# Notebook: Designing a Minibinder Against an Addiction Module Antidote Protein

The target is a bacterial addiction module antidote protein.

Target sequence: MEKIKLTAYDAAEFLGTEKLQKGYLDYVAKEGTPEELIEAIKTVARAKGMSKTAKETGISRSGLYKALSPDGNPTIDTLIKIAKSIGYNLNISFSPIKTNC

Starting binder, 88 residues: SKKIESASLRPYRDSDGETVYEAYVRFEDGSERELMRIEIEYVDTPELYEELARAVREAMRESKDVDELAYRILFAAERILRKRLRAQ

The two are predicted to dock like this:
Amino acid sequence: MEKIKLTAYDAAEFLGTEKLQKGYLDYVAKEGTPEELIEAIKTVARAKGMSKTAKETGISRSGLYKALSPDGNPTIDTLIKIAKSIGYNLNISFSPIKTNC
Amino acid sequence: SKKIESASLRPYRDSDGETVYEAYVRFEDGSERELMRIEIEYVDTPELYEELARAVREAMRESKDVDELAYRILFAAERILRKRLRAQ
């Protein structure tokens, strides 16, 4: 039995500038699922330094990886802290659902 | 600043005979830049190659600069690869 080994990657390696990191985050926030957004945040945190993120949030490195994993369920507070540690304010807004009945 | 001529996906074999897919951009001055590399150690499939190649072409059509091209390819590749890994 064979398995595809995918080593794409470290995706953080390809996001080497703040311009790329910001563009990727904005694009995934607009076009991605919540899971994809969490993964994008993890990638940018890794690009900037997960140890630095851990210090600034007060969350352990292992806790950060767990919270930002595909099966993670981070709180909004956790996401705000992580976003701030990587240089962003997380802004949340609401738009009405179109209701044509 | 360099103008993009094209973006493509190309296969090559490493020293162990395994297939590597490289997404790259070619600039009008003939220079190239690697955007993403995927190593296929065990099994590669024509369907995976075609999905990735299509994603590169779509990103090229939608992007206005190299930065946008890079993160559009990254987003599409991540989505394709996650789907394939779950299917295994």

No binding was measured for anything described here; every structure and every outcome is a computed prediction.

## Round 1: R37T + E39R + F75Y + R79K

The set R37T + E39R + F75Y + R79K was disfavored by the calculation, so the starting design remained the incumbent. On the binder's strand 3, E39 had hydrogen-bonded to target T7; R39 only rested against it. T37, like R37, made slight contact. On helix 2, Y75 kept most of F75's packing and gained hydrogen bonds to target E36 and the backbone of E31, while K79 preserved the salt bridge to E36. The lost bond to T7 may have contributed, but four edits moved together and none can be blamed alone.

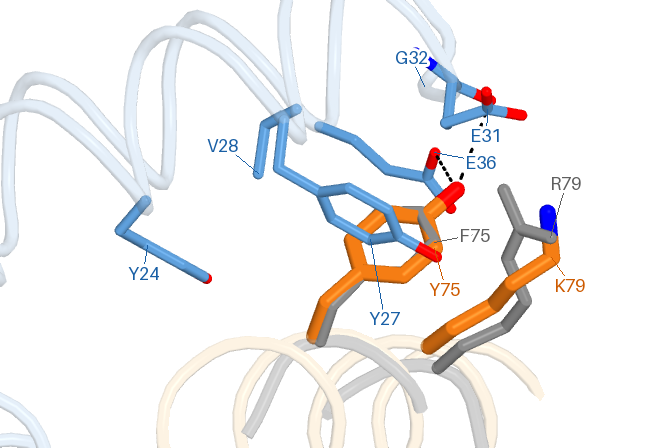
Close-up of F75Y and R79K, with the old side chains gray, the new ones orange and target residues Y24, Y27, V28, E31, G32 and E36 blue. These views use one predicted model apiece and draw its polar contacts as dashes; a bond that most other predictions lack is treated as absent in the text.

## Round 2: L85F

L85F, near the end of the binder's helix 2, was predicted to impair binding, and the incumbent stayed. L85 had packed against target L6. The larger, aromatic F85 settled on target I4 instead. Both contacts are greasy, so polarity was not the issue; the added bulk probably fitted less well here.

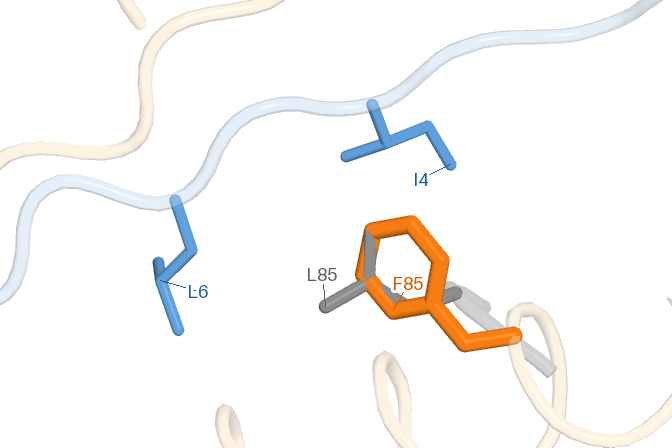
Close-up of L85F beside target residues I4 and L6.

## Round 3: L85V

At the same helix position, L85V was predicted to be harmless: the design ranked about level with the incumbent, which was kept. The smaller V85 gave up the packing on target L6 and made only a light touch on I4. That so little changed suggests the contact with L6 contributed modestly to the prediction.

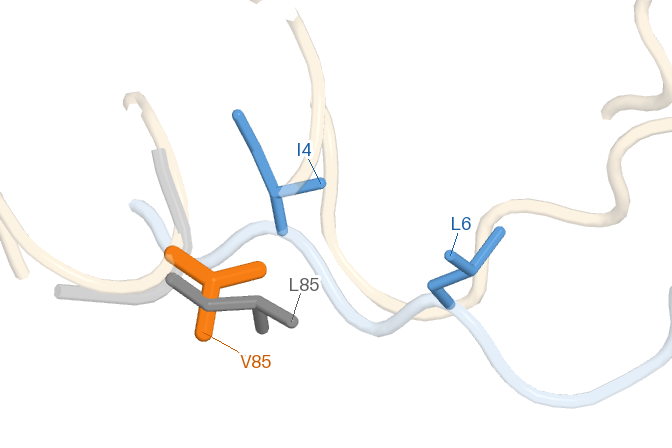
Close-up of L85V beside target residues I4 and L6.

## Round 4: F75W

F75W, in the middle of helix 2, was predicted to be strongly harmful, and the incumbent held. F75 had packed against target Y27, V28, E31, G32 and E36. With W75, the model could not place the side chain reliably, so no new contacts can be read. Tryptophan is larger than phenylalanine, and its size may be the difficulty, but the unsettled model cannot show that.

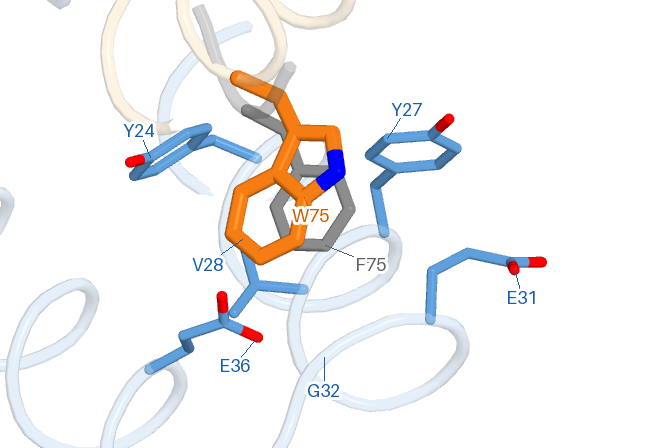
Close-up of F75W beside target residues Y24, Y27, V28, E31, G32 and E36.

## Round 5: L35F

L35F, on the binder's strand 3, was disfavored by the calculation; the incumbent was unchanged. L35 had only grazed target F14, whereas F35 packed firmly against it. A fuller aromatic contact would normally look attractive, so the contacts do not explain this result.

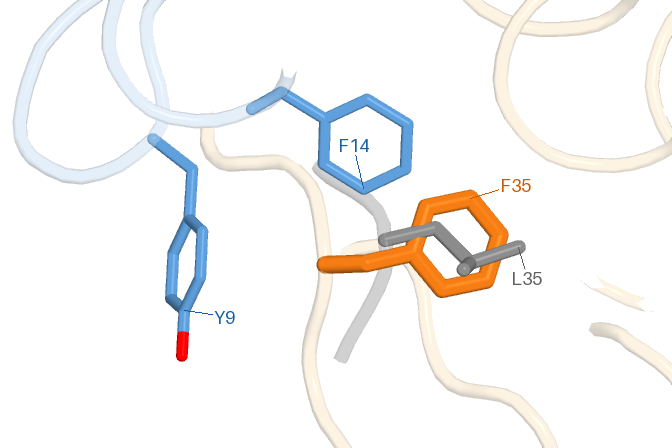
Close-up of L35F beside target residues Y9 and F14.

## Round 6: V43S

V43S, in the loop after strand 3, was predicted to improve binding, and the design carrying S43 became the incumbent. V43 had packed against target E2, a charged residue; S43 merely brushed target I4. Elsewhere, binder I40 picked up packing on target L6. One plausible reading is that a small polar side chain is more at ease than a greasy one beside a charged glutamate.

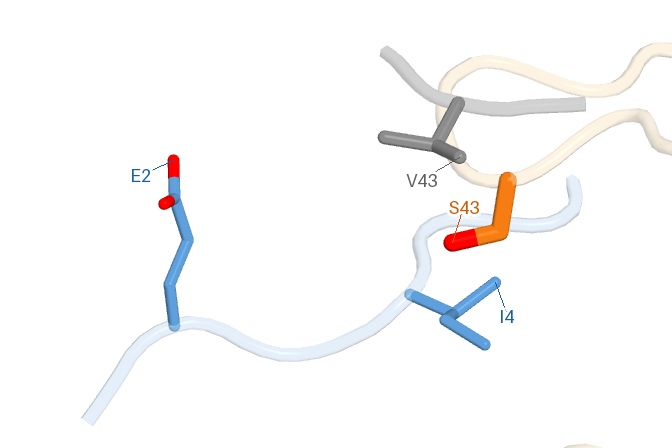
Close-up of V43S beside target residues E2 and I4.

## Round 7: E41W + Y42Q + L81W + Q88E

With E41W + Y42Q + L81W + Q88E, the modelled interaction got weaker, and the S43 design stayed the incumbent. In the loop, E41 had paired with target K5 through backbone hydrogen bonding and had hydrogen-bonded to T7; W41 offered only packing, on I4 and K5. Q42 lost Y42's contacts with E2, I4 and K5. On helix 2, W81 still packed on L6 and added T7. At the tail, E88 lost Q88's hydrogen bond to the backbone of I4. Fewer polar links to the target could account for the drop, though the edits cannot be separated.

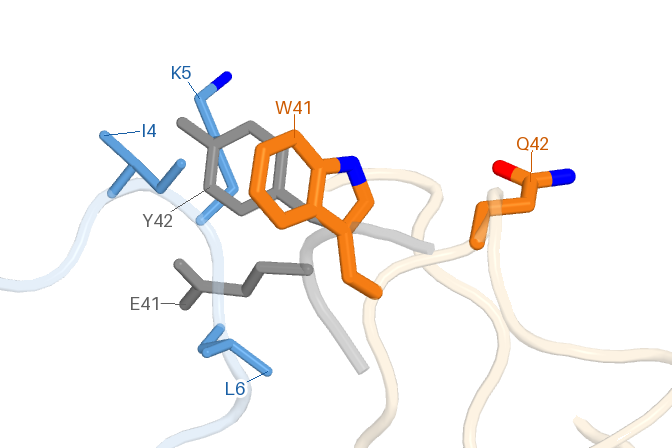
Close-up of E41W and Y42Q, with the old binder laid onto the new pose, beside target residues I4, K5 and L6.

## Round 8: F75L

F75L, back in the middle of helix 2, was predicted to be harmful, and the incumbent was retained. L75 still packed on target Y27, V28 and E36 but lost F75's contacts with E31 and G32. Binder R79 gained packing on E36 and a hydrogen bond to the backbone of E31, while binder I40 let go of L6. The smaller side chain's reduced coverage is a likely contributor.

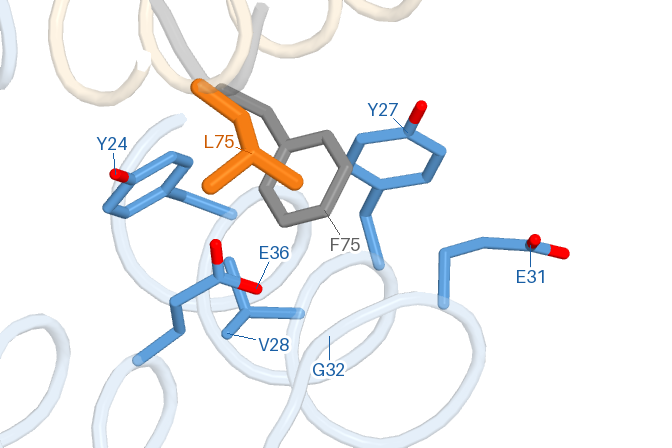
Close-up of F75L beside target residues Y24, Y27, V28, E31, G32 and E36.

## Round 9: R37W + E41N + Y71F + E78V

The combination R37W + E41N + Y71F + E78V was strongly disfavored by the calculation, leaving the incumbent in place. Before the change, E41 bonded with target K5 and T7, Y71 packed on G23, Y24 and Y27, R37 lightly touched Y9, and E78 sat near target E39, a like charge. Afterward, none of the four positions had a trustworthy placement. The model therefore gives no contact-based reason, and no single edit can be singled out.

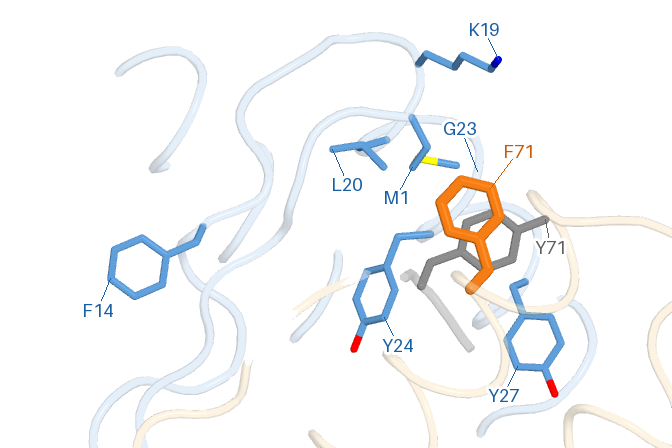
Close-up of Y71F beside target residues M1, F14, K19, L20, G23, Y24 and Y27.

## Round 10: Y71F

Y71F, tried alone on helix 2, was predicted to impair binding; the incumbent survived. F71 kept Y71's packing on target G23, Y24 and Y27, having lost only a hydroxyl group. Around it, binder I40 shifted its packing from L6 to I4, and binder R79 gained a hydrogen bond to the backbone of E31. With the local contacts preserved, the decline remains unexplained.

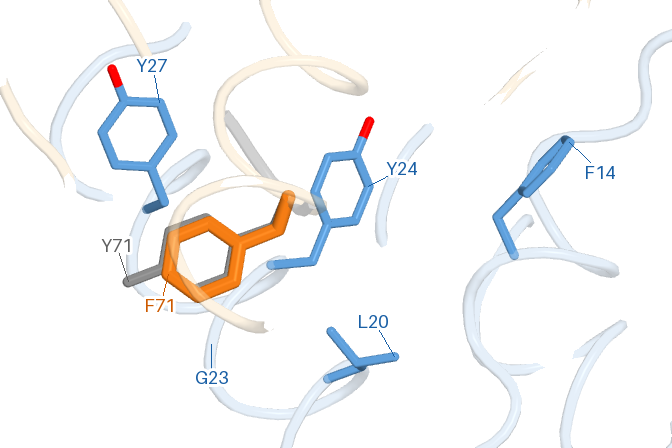
Close-up of Y71F beside target residues F14, L20, G23, Y24 and Y27.

## Round 11: E39A + D67N + Y71F + E78N

E39A + D67N + Y71F + E78N was predicted to destabilize the complex substantially, so the incumbent did not change. On helix 2, D67 had formed a salt bridge with target K19; uncharged N67 could not, and packed on L20 instead. F71 retained its aromatic packing, and N78 gained a hydrogen bond to Y24. On strand 3, A39 made only light contacts, as binder E39 had. Binder Q88 also lost its bond to the backbone of I4. The missing salt bridge is a reasonable suspect, not an isolated cause.

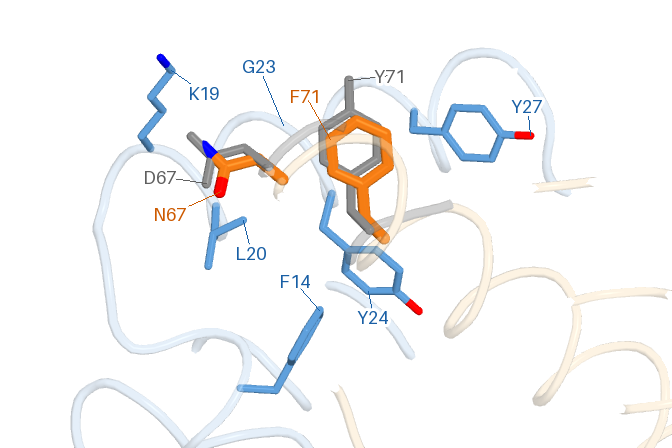
Close-up of Y71F and D67N beside target residues F14, K19, L20, G23, Y24 and Y27.

## Round 12: R82K

R82K, late in helix 2, was disfavored by the calculation, and the incumbent carried on. In that design R82 had no steady contact with the target, and K82 only skimmed target E35. Both side chains are positively charged, so charge offers no explanation. Nearby contacts were reshuffled, with binder I38 and E78 gaining packing on L6 while I40 lost it, but this does not clearly account for the result.

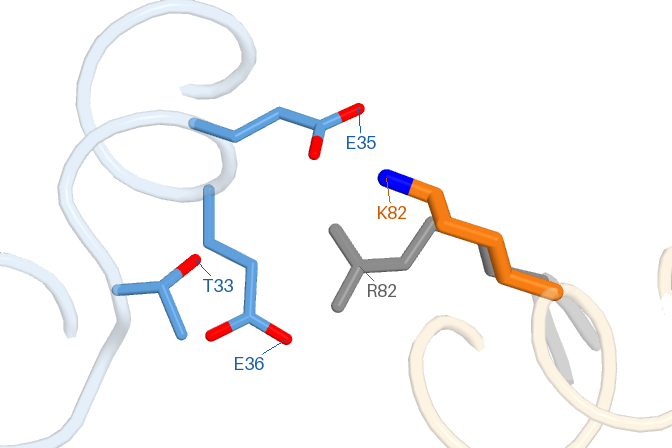
Close-up of R82K beside target residues T33, E35 and E36.

## Round 13: I40V

I40V, on strand 3, was predicted to be strongly helpful, and the design with V40 and S43 became the incumbent. V40 traded I40's packing on target L6 for light contacts with K5, L6 and T7. Meanwhile, binder E39 gained backbone hydrogen bonds with T7 and A8, and binder R37 formed a salt bridge with E13. The slightly smaller side chain may have let the strand sit better against the target.

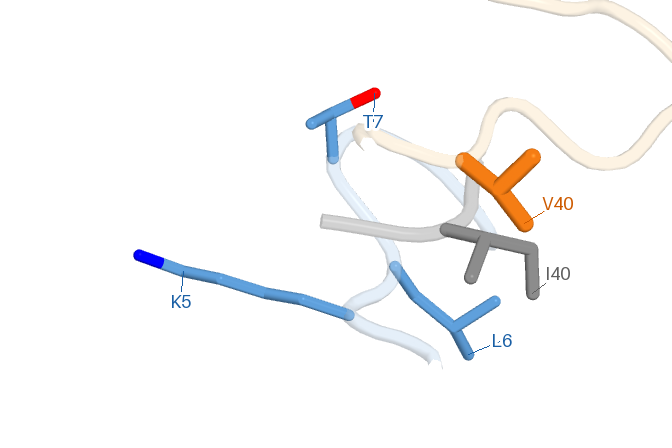
Close-up of I40V beside target residues K5, L6 and T7.

## Round 14: Q88M

For Q88M, at the binder's tail, the modelled interaction got much weaker, and the incumbent stood. Q88 had packed on target K3 and I4 and hydrogen-bonded to the backbone of I4. M88 packed on E2 and K3 but could not replace that bond with its nonpolar side chain. The R37 salt bridge with E13 disappeared as well. Loss of polar pairing at the tail is a likely part of the cause.

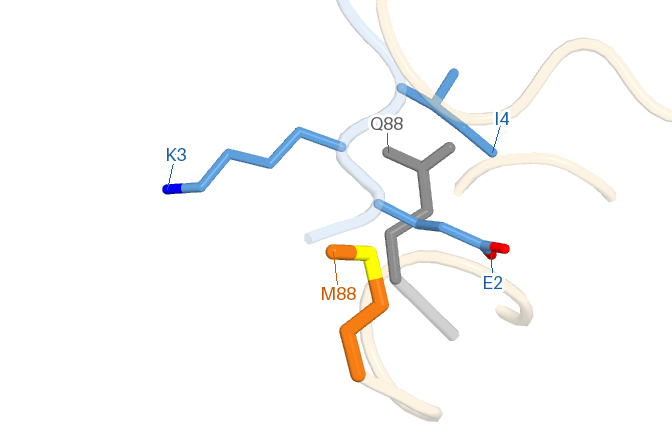
Close-up of Q88M beside target residues E2, K3 and I4.

## Round 15: A70L

A70L, on helix 2, was predicted to be harmful, and the incumbent was kept. A70 had scarcely met target L20, while L70 packed against it. That local gain came with losses on strand 3: R37's salt bridge with E13 and E39's backbone hydrogen bond to T7. Those polar losses may have outweighed the new greasy contact.

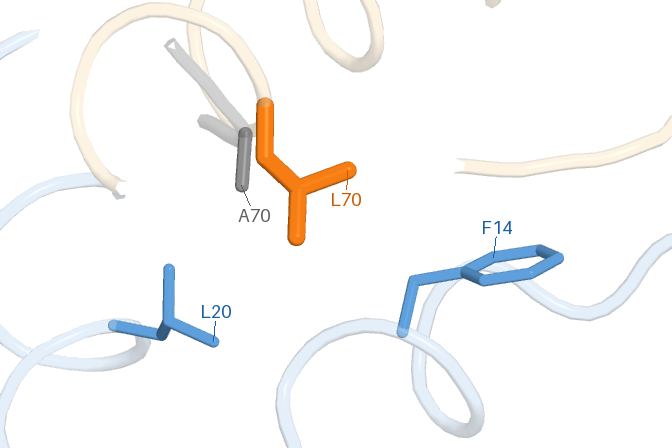
Close-up of A70L beside target residues F14 and L20.

## Round 16: F75M

F75M, on helix 2, was predicted to impair binding severely, so the incumbent remained. F75 had covered target Y27, V28, E31, G32 and E36. M75 had no dependable modelled position, so its contacts cannot be compared. Methionine lacks an aromatic ring, but whether that caused the drop is unclear.

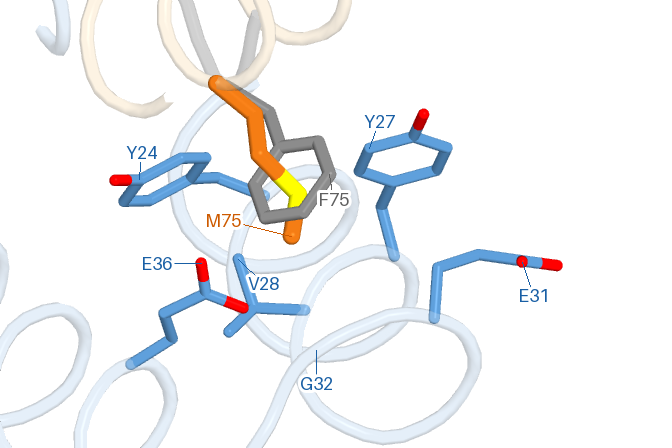
Close-up of F75M beside target residues Y24, Y27, V28, E31, G32 and E36.

## Round 17: E18D + A70L + Y71F + F75L

Taken together, E18D + A70L + Y71F + F75L were predicted to stabilize the complex, and the design carrying all four became the incumbent. On strand 2, D18 hydrogen-bonded to target T7, which E18 had only touched. On helix 2, L70 packed on L20, and F71 reached L15 and L20 besides G23, Y24 and Y27. L75 kept Y27 and E36 but gave up V28, E31 and G32. The broader greasy contact from positions 70 and 71 may have offset the smaller residue at 75. Credit belongs to the set: the three helix edits had each ranked worse when tried alone, and E18D was not isolated.

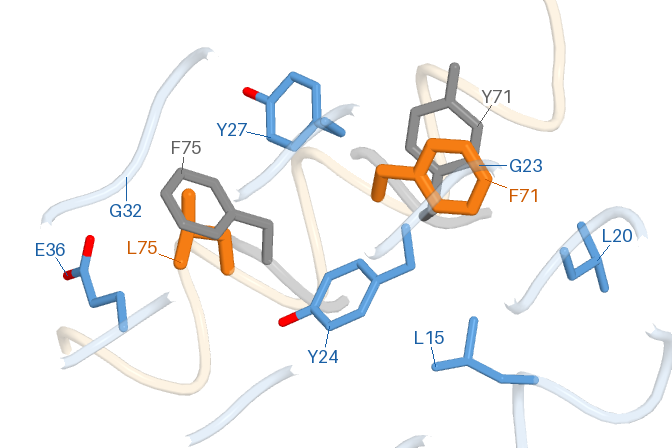
Close-up of F75L and Y71F beside target residues L15, L20, G23, Y24, Y27, G32 and E36.

## Round 18: L85F

L85F, now tested in the new background, was predicted to be harmful, and the incumbent was not replaced. L85 had packed on target I4; F85 packed on T7. Binder D18 lost its hydrogen bond to T7, and binder E39 lost its backbone bonds there. The bulkier ring probably disturbed this polar pairing.

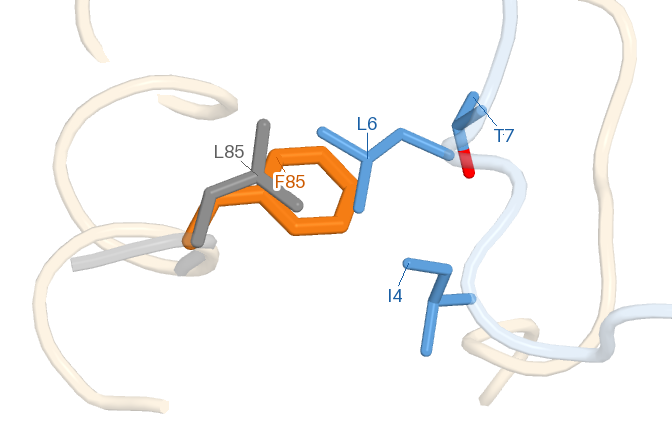
Close-up of L85F beside target residues I4, L6 and T7.

## The design that came out best

The best design overall was the one from round 17, predicted to be far better than the start. It carries E18D, I40V, V43S, A70L, Y71F and F75L.

Final binder: SKKIESASLRPYRDSDGDTVYEAYVRFEDGSERELMRIEVEYSDTPELYEELARAVREAMRESKDVDELLFRILLAAERILRKRLRAQ

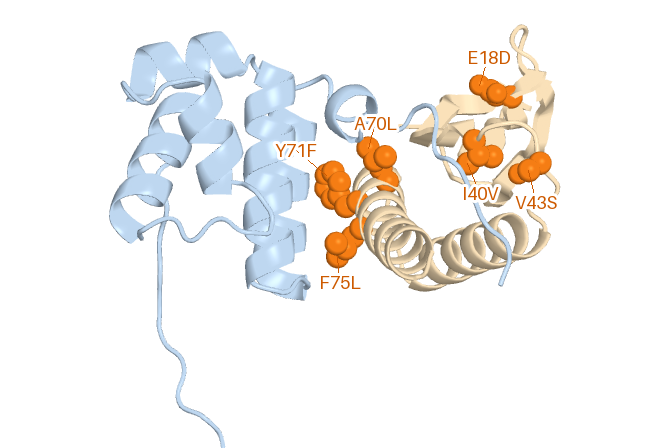
The whole final complex, with the target pale blue, the binder pale orange and the side chains that differ from the start shown as orange spheres.

## What this target wants from a binder

The predictions favor two cooperating surfaces. Strand 3 of the binder and the loop after it run along target residues K5 to A8, where E39 and E41 pair through their backbones. Valine at 40 is preferred to isoleucine, and R37 can reach target E13.

Helix 2 covers a greasy, aromatic patch around target L15, L20, Y24 and Y27. Leucine at 70, phenylalanine at 71 and leucine at 75 worked as a group with D18, but the helix changes did not help singly. With the original neighbors, phenylalanine was the best choice tested at 75; tryptophan and methionine fared very badly. Charged residues frame the patch: D67 faces target K19, and R79 faces target E36. Keeping those opposite charges is sensible, though the loss of D67's charge was tested only alongside other edits.

At the edges, a small polar residue suits position 43, near target E2. Q88 should keep its side-chain bond to the backbone of I4, since methionine was strongly disfavored. At 85, leucine or valine is acceptable, while phenylalanine ranked worse in both backgrounds. The broader caution is that a new local contact is not enough: L35F and A70L each gained one and still ranked worse alone.